Changing an antibody Fv against a YolD-like protein

The antibody covers a stretch of beta strands and adjoining loops on a YolD-like family protein from Bacillaceae, a surface that mixes hydrophobic side chains with charged ones. The heavy chain (HC) sits around a turn between strands, while the light chain (LC) reaches across the neighboring sheet.

Target sequence: MSIMPNEKAMDIQRSMSLAMEYQREISVIYLQNGQILHFIGFIHYWNEETDDIRIINTFGDIIRLKLDEVVILYVLEANSLNINTGHHNL

Starting Fv: VH: EVQLVESGGGLVQPKGSLKLSCAASGFTFDDFSMNWVRQAPGKGLEWVARITNEFLSYVTYYADSVKDRFTISRDDSQSMLYLQMNNLKTEDTAMYYCVRGMMDYWGQGTSVTVSS VL: DIQMTQSPASLSASVGETVTITCRASGNIGRKFAWFQQKQGKSPQLLVYNTYYLHDGVPSRFSGSGSGTQYSLKINSLQPEDFGSYYCQHSDLSSATFGGGTKLEIK

Co-folded model of the target and the binder:
Amino acid sequence: MSIMPNEKAMDIQRSMSLAMEYQREISVIYLQNGQILHFIGFIHYWNEETDDIRIINTFGDIIRLKLDEVVILYVLEANSLNINTGHHNL
Amino acid sequence: EVQLVESGGGLVQPKGSLKLSCAASGFTFDDFSMNWVRQAPGKGLEWVARITNEFLSYVTYYADSVKDRFTISRDDSQSMLYLQMNNLKTEDTAMYYCVRGMMDYWGQGTSVTVSS
Amino acid sequence: DIQMTQSPASLSASVGETVTITCRASGNIGRKFAWFQQKQGKSPQLLVYNTYYLHDGVPSRFSGSGSGTQYSLKINSLQPEDFGSYYCQHSDLSSATFGGGTKLEIK
Repeated sequence: MSIMPNEKAMDIQRSMSLAMEYQREISVIYLQNGQILHFIGFIHYWNEETDDIRIINTFGDIIRLKLDEVVILYVLEANSLNINTGHHNL
Repeated sequence: EVQLVESGGGLVQPKGSLKLSCAASGFTFDDFSMNWVRQAPGKGLEWVARITNEFLSYVTYYADSVKDRFTISRDDSQSMLYLQMNNLKTEDTAMYYCVRGMMDYWGQGTSVTVSS
Repeated sequence: DIQMTQSPASLSASVGETVTITCRASGNIGRKFAWFQQKQGKSPQLLVYNTYYLHDGVPSRFSGSGSGTQYSLKINSLQPEDFGSYYCQHSDLSSATFGGGTKLEIK
């Protein structure tokens, strides 16, 4: 599948918006300091002007990344139909 | 490179006290919860304690086996994790590991022997 | 209080075989399920977290699965470096519980 860079960025931003609106956990693969890394958590903060993103897992661990560091982002479907199944409003 | 280096283990008599330290480097220590996990000789792994980060208000949690005897603490300015162990028992004899967050990085451990 | 029953306690297998290690939880647990490998004389290393996801650097011959109370680690095409002990784990914010472990020996 071939995605233009602008289309890829829009797809990622759309997924981020959906994940934040519906309080969904995400799975993100990102590139920092020459390393491909993976993290699972909730998007806690996204500044659309600076593209700063903070993602926090259920243990409170925080990663900080820029939008252009995101390689792939998936919105996870667990608990999508039950708001009270272990996810708390942050 | 993420590094976790434990120290402060040793030989101690029952009912004694010992304080373990863990020096963290290679990551933003302040952003992570931290754990102690222990392993008695020839036995499996046992989680001991967790302390959260500032975002979660530094809440502490303990295994029932150590509650009220052990105290986990942290010093974010020095990137240090601690375990104060009081009223030690022979069953506390183990290798003690400093463990980051969701347990993705482990130190090499420090050995504690409680000998009656 | 969630208890983890890990099986088998020990296992011998030949290089190239496929093995499966299982854990059963005493009650329903969330996806925060992990697998660890510990080689003799070394610290444990994370293999799988959140039930399905391989930690960085873990070979793709490892896979995790499960839901509810039943979880499994599968090792395809077993290699000599895979021998050692394996531990399952469930963790939430307030606690973590490890299974009793599985000692894997390579013939």

All structures here are predicted, and every binding outcome is computed from them rather than measured. Numbering is sequential along each chain, and residues without an HC or LC label belong to the target. Each candidate is built on, and compared with, the best design so far, called the template.

1. The first candidate combines HC Phe32Tyr, HC Leu56Met and LC Tyr53Ile. The original residues lie against Asp61, Gly60 and the His38/Ile40 pair, respectively. This variant is predicted to lower affinity and is set aside. Both HC contacts persist, while LC Ile53 keeps Ile40 but loses His38. No single change can be blamed.

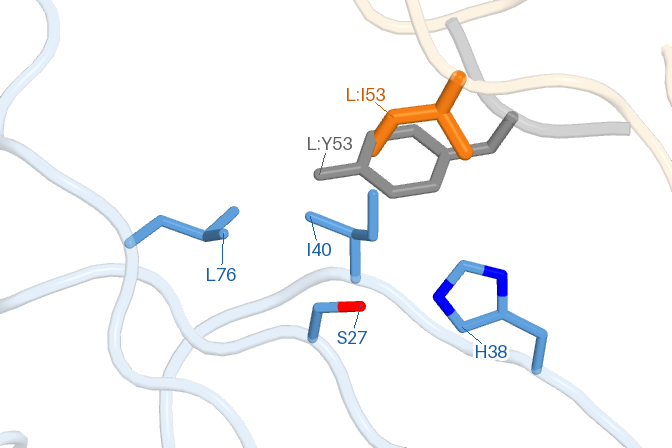
LC Tyr53Ile near His38 and Ile40, with the old side chain gray, the new one orange and target residues blue. Each close-up shows one of several predicted models, with close polar atoms joined by dashes; a bond that most other predictions lack is treated as absent in the text.

2. LC Arg31Lys, His55Leu and Asp56Tyr alter residues with little hold on the target: the arginine grazes Glu77 and Ala78, the histidine has no steady partner, and the aspartate brushes Leu37 and His38. With these changes, predicted binding improves, and this becomes the template. LC Leu55 now meets His38, while LC Tyr56 packs against Ile29, Ile36 and His38 and makes a backbone hydrogen bond to His38. LC Lys31 only skims Asn79. Covering the hydrophobic strand surface probably helps, although the pose also shifts and rearranges hydrogen bonds elsewhere.

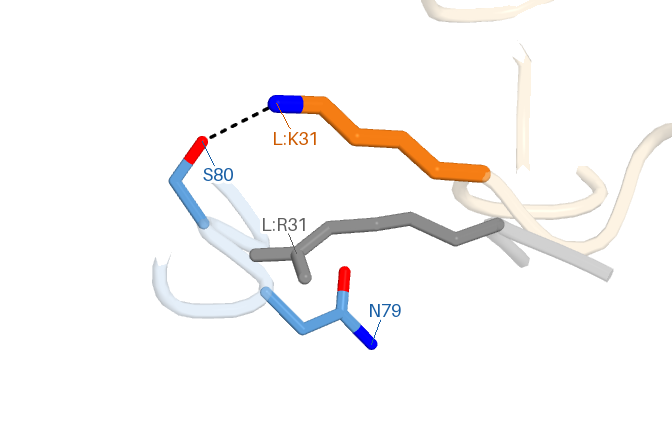
LC Arg31Lys near Asn79 and Ser80, with the old binder laid onto the new pose.

3. In CDR-H2, HC Phe55Tyr changes a ring resting on Ile56 and Ile62, and HC Leu56Met a side chain touching Gly60. Following these changes, computed binding is enhanced, and both are carried forward. The pose adjusts, HC Tyr55 adds Gly60 to its partners, and HC Met56 keeps the leucine's contact. Fuller coverage of the turn may explain the gain.

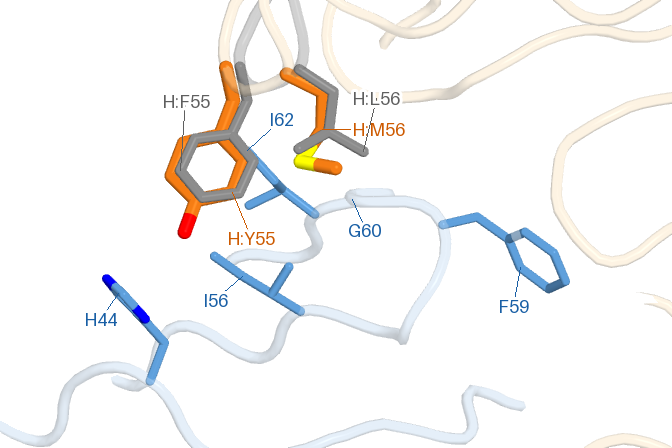
HC Phe55Tyr and Leu56Met beside Ile56, Gly60 and Ile62.

4. HC Asp31Gly removes a side chain that packs against Ile62 and forms a salt bridge with Arg64; LC Ser91Gln lengthens one that just reaches Phe59. The pair is modelled as affinity-lowering and is dropped. HC Gly31 retains only the backbone hydrogen bond to Ile62. Fresh packing between LC Gln91 and Phe59 apparently cannot compensate.

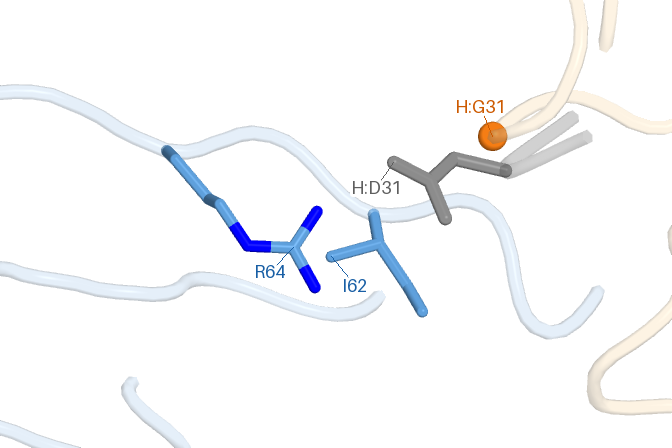
HC Asp31Gly beside Ile62 and Arg64.

5. HC Phe32Tyr is paired with LC Tyr56His. In this template the phenylalanine touches Phe39, Asp61 and Ile63, and the tyrosine covers Ile29, Ile36 and His38. When both are introduced, predicted binding declines sharply, so the template stands. HC Tyr32 loses Ile63, and LC His56 loses Ile36 while keeping its backbone hydrogen bond. Both rings become more polar, plausibly at the expense of hydrophobic packing.

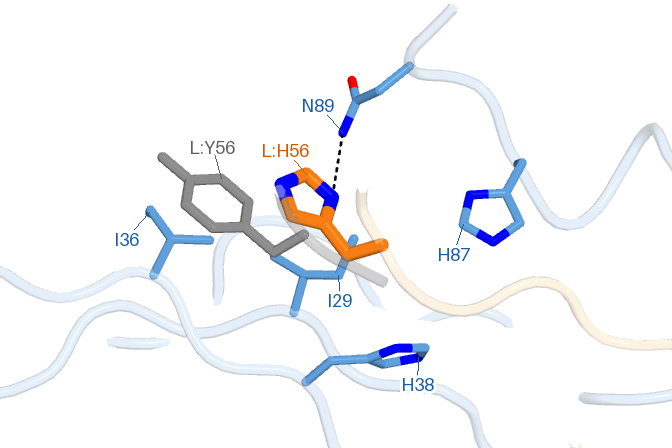
LC Tyr56His near Ile29, Ile36 and His38.

6. Next come HC Gly101Asp, at a glycine grazing Asp61; LC Tyr49Pro, at a framework tyrosine resting on Ile40; and LC Thr51Phe, at a position without steady contact. Modelled binding is greatly reduced, and none is kept. HC Asp101 hydrogen-bonds to Asn57 but puts a negative charge beside Asp61, and LC Pro49 gives up Ile40. Repulsion and lost packing could both contribute, in a shifted pose that also separates LC Lys32 from Glu25.

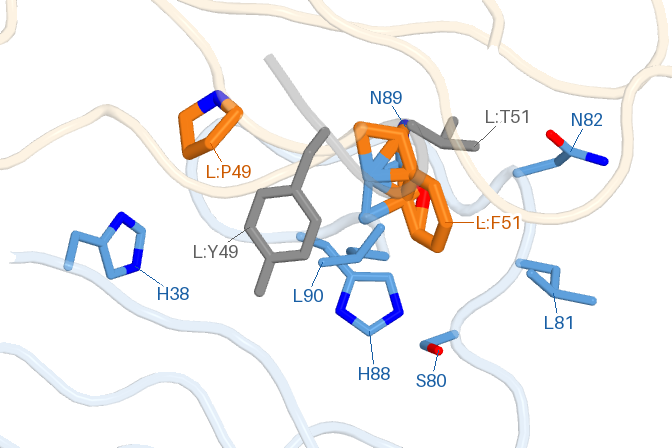
LC Tyr49Pro and Thr51Phe, with His38, Ser80 and Leu81 among the target residues drawn.

7. This candidate carries HC Phe32Tyr, HC Tyr55Phe and LC Ile29Tyr. The first site touches Phe39, Asp61 and Ile63, the second Ile56, Gly60 and Ile62, and the third nothing consistently. The combination is predicted to weaken affinity and is discarded. As the pose moves, HC Tyr32 keeps only Asp61, HC Phe55 lets go of Gly60, and LC Tyr29 finds no partner. Thinner HC packing is a likely cause.

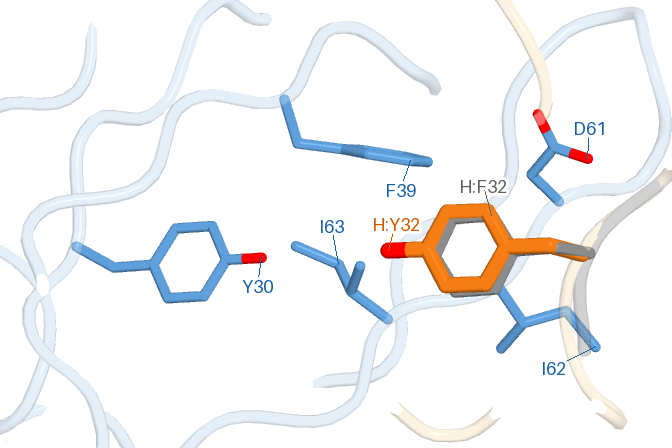
HC Phe32Tyr near Phe39, Asp61 and Ile63.

8. HC Tyr55Ile replaces the ring over Ile56, Gly60 and Ile62. With it come LC Lys32Gln, at a lysine that pairs with Glu25 and touches Thr58, and LC Leu55His, at a leucine against His38. Once these enter the template, computed binding falls steeply, and they are left behind. HC Ile55 reaches only Ile62, LC Gln32 trades the salt bridge for a hydrogen bond to Thr58, and LC His55 has no stable contact. LC Tyr56 also loosens its grip, so the damage may be spread across both chains.

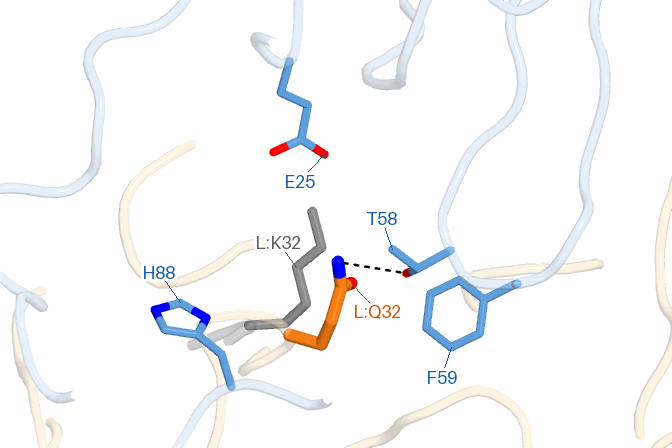
LC Lys32Gln near Glu25, Thr58 and Phe59.

9. LC Asn50Phe removes a hydrogen bond partner of Glu25, and LC Tyr52Glu replaces a ring that brushes Asn89. Predicted binding is reduced, leaving the template unchanged. LC Phe50 finds Leu76, but LC Glu52 makes no steady contact, and the shifted pose pulls LC Tyr56 off His38. The new hydrophobic contact seems not to repay these losses.

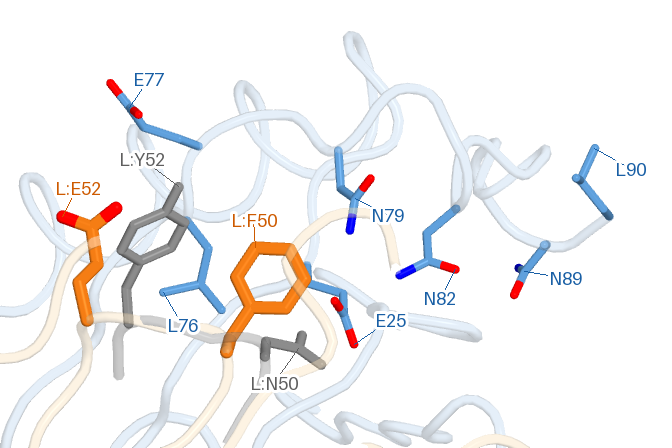
LC Asn50Phe and Tyr52Glu near Glu25, Leu76 and Asn89.

10. HC Arg50Leu and Asn53Glu change residues that, respectively, pack against Phe59 and hydrogen-bond to the Gly60 backbone. LC Asn28Thr alters one with no regular partner. The variant is predicted to lower affinity severely and is dropped. No reliable pose emerges, so contacts cannot explain the result, though a glutamate side chain could not ordinarily donate a hydrogen bond as asparagine can.

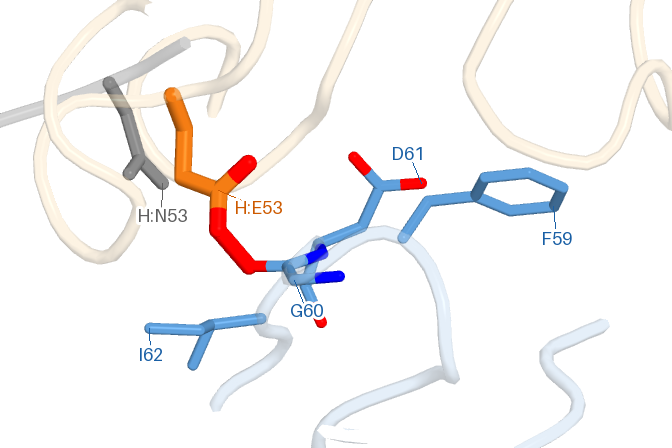
HC Asn53Glu beside Phe59, Gly60 and Asp61.

11. LC Ile29Met and Gly30Gln fall at positions without steady contact, and LC Tyr52Trp enlarges the ring skimming Asn89. With these in place, modelled binding holds roughly steady, and the template is retained. LC Trp52 reaches Ile83 and the other two remain unengaged, while LC Lys32 loses Glu25 and Thr58. Gain and loss may cancel, or neither may matter much.

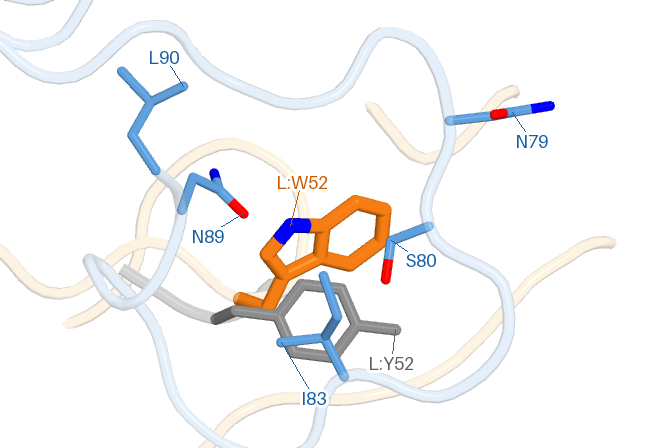
LC Tyr52Trp near Ser80, Ile83 and Asn89.

12. LC Tyr53Ile is now made alone, at a tyrosine that rests on Leu76 and hydrogen-bonds to the Glu77 backbone. Following this change, predicted binding is enhanced, giving a new template. The pose shifts and the hydrogen bond goes, but LC Ile53 contacts both Ile40 and Leu76. A branched aliphatic side chain seems to fit well between them. The same change was in candidate 1, where its companions or the earlier template may have hidden the benefit.

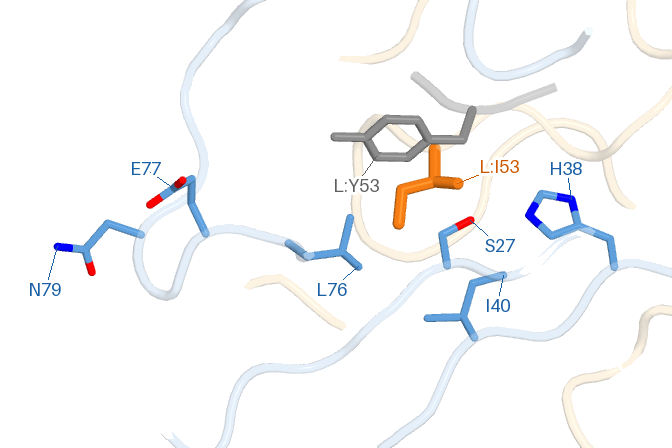
LC Tyr53Ile near Ile40, Leu76 and Glu77.

13. HC Ser33Arg replaces a serine that hydrogen-bonds to Asp61 through backbone and side chain, and LC Leu93Phe enlarges a residue against Phe59. The pair is computed to be strongly affinity-lowering and is not kept. HC Arg33 gains a salt bridge to Asp61, and both new residues touch Phe59. However, the pose moves, and HC Arg50 and Met102 lose Phe59. The added bulk probably crowds the turn despite the favorable charge.

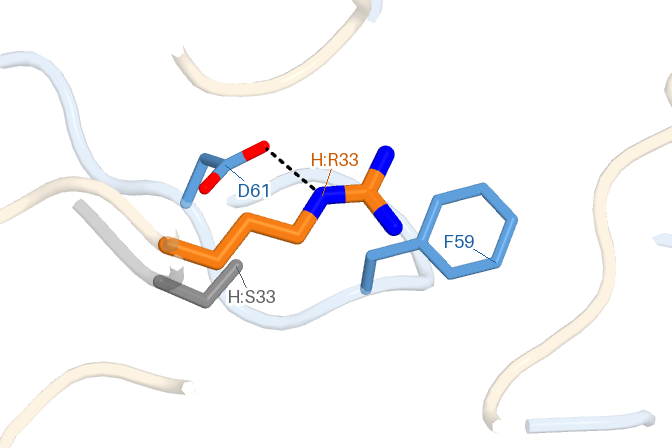
HC Ser33Arg beside Phe59 and Asp61.

14. HC Tyr55Phe and LC Tyr56Asp restore starting residues where tyrosines cover Ile56, Gly60 and Ile62, and Ile29, Ile36 and His38, respectively. When both are introduced, predicted binding declines markedly, and the tyrosines stay. HC Phe55 loses Gly60. LC Asp56 keeps His38 and the backbone hydrogen bond but leaves both isoleucines, suggesting that the ring's packing matters beyond that bond.

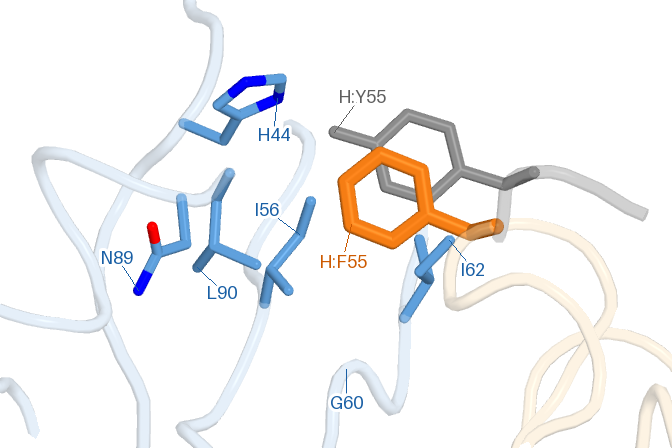
HC Tyr55Phe near Ile56, Gly60 and Ile62.

15. HC Ser33Lys again replaces the serine bonded to Asp61, now with LC Tyr49Phe, at the ring on Ile40, and LC Asp92Phe, at an aspartate grazing Phe59. Computed binding is greatly reduced, and all three are discarded. The model yields no trustworthy pose to inspect. Together with candidate 13, this hints that HC position 33 has little room for a long basic side chain.

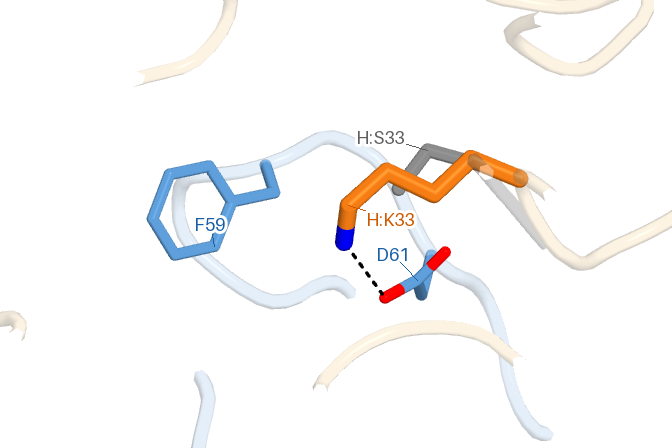
HC Ser33Lys beside Phe59 and Asp61.

16. This candidate joins HC Phe32Tyr, LC Ile53Tyr and LC Asp92Ile. The phenylalanine now touches only Asp61, the isoleucine spans Ile40 and Leu76, and the aspartate skims Phe59. The variant is predicted to lower affinity substantially and is set aside. In a shifted pose, LC Tyr53 regains the Glu77 hydrogen bond but loses Ile40, while the other two keep their contacts. Undoing candidate 12 probably contributes, though contacts alone do not explain so large a drop.

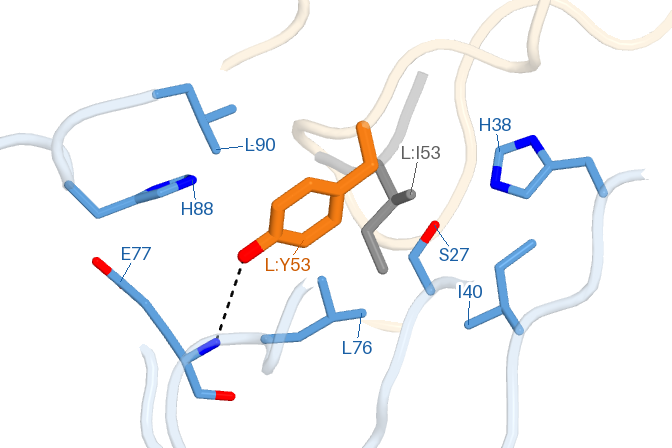
LC Ile53Tyr near Ile40, Leu76 and Glu77.

17. LC Ser91Tyr puts a ring where the serine just reaches Phe59. With this change, predicted binding stays about level, and the template stands. LC Tyr91 packs against Phe59, but LC Lys32 loses Glu25 and Thr58, perhaps offsetting the added contact.

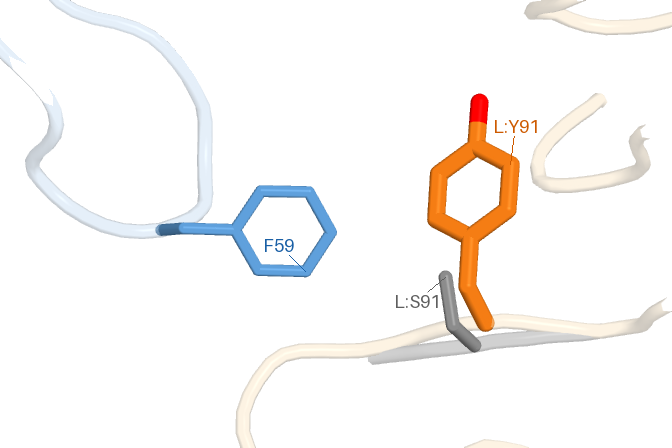
LC Ser91Tyr beside Phe59.

The best design overall is candidate 12, which has a confidently modelled interface and is predicted to bind far better than the start. It carries HC Phe55Tyr and Leu56Met, with LC Arg31Lys, Tyr53Ile, His55Leu and Asp56Tyr.

Final Fv: VH: EVQLVESGGGLVQPKGSLKLSCAASGFTFDDFSMNWVRQAPGKGLEWVARITNEYMSYVTYYADSVKDRFTISRDDSQSMLYLQMNNLKTEDTAMYYCVRGMMDYWGQGTSVTVSS VL: DIQMTQSPASLSASVGETVTITCRASGNIGKKFAWFQQKQGKSPQLLVYNTYILLYGVPSRFSGSGSGTQYSLKINSLQPEDFGSYYCQHSDLSSATFGGGTKLEIK

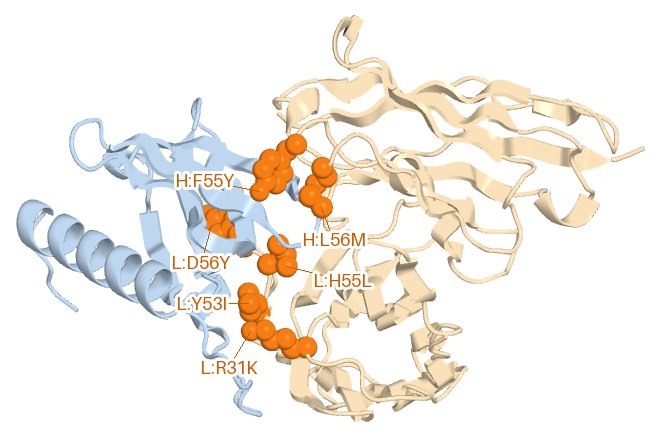
The final complex, with the target pale blue, the binder pale orange and side chains that differ from the start as orange spheres.

Across the target's strands, the predictions favor hydrophobic coverage: tyrosine at LC 56 over Ile29, Ile36 and His38, leucine at LC 55 against His38, tyrosine at LC 49 on Ile40, and isoleucine at LC 53 between Ile40 and Leu76. Only the last is supported by a change made alone.

Around the turn, they favor HC Tyr55 across Ile56, Gly60 and Ile62, with HC Met56 alongside and HC Arg50, HC Met102 and LC Leu93 surrounding Phe59. The favored polar partners are small HC Ser33 for Asp61, HC Asn53 for the Gly60 backbone, and acidic HC Asp31 for Arg64. LC Asn50 and Lys32 serve Glu25, although the salt bridge can be lost with little net predicted cost.

The predictions argue against long basic residues at HC 33, an acid beside Asp61, smaller polar residues at LC 56 and tyrosine at HC 32, although each was tried only alongside other changes. Extra bulk against Phe59 brings no predicted gain.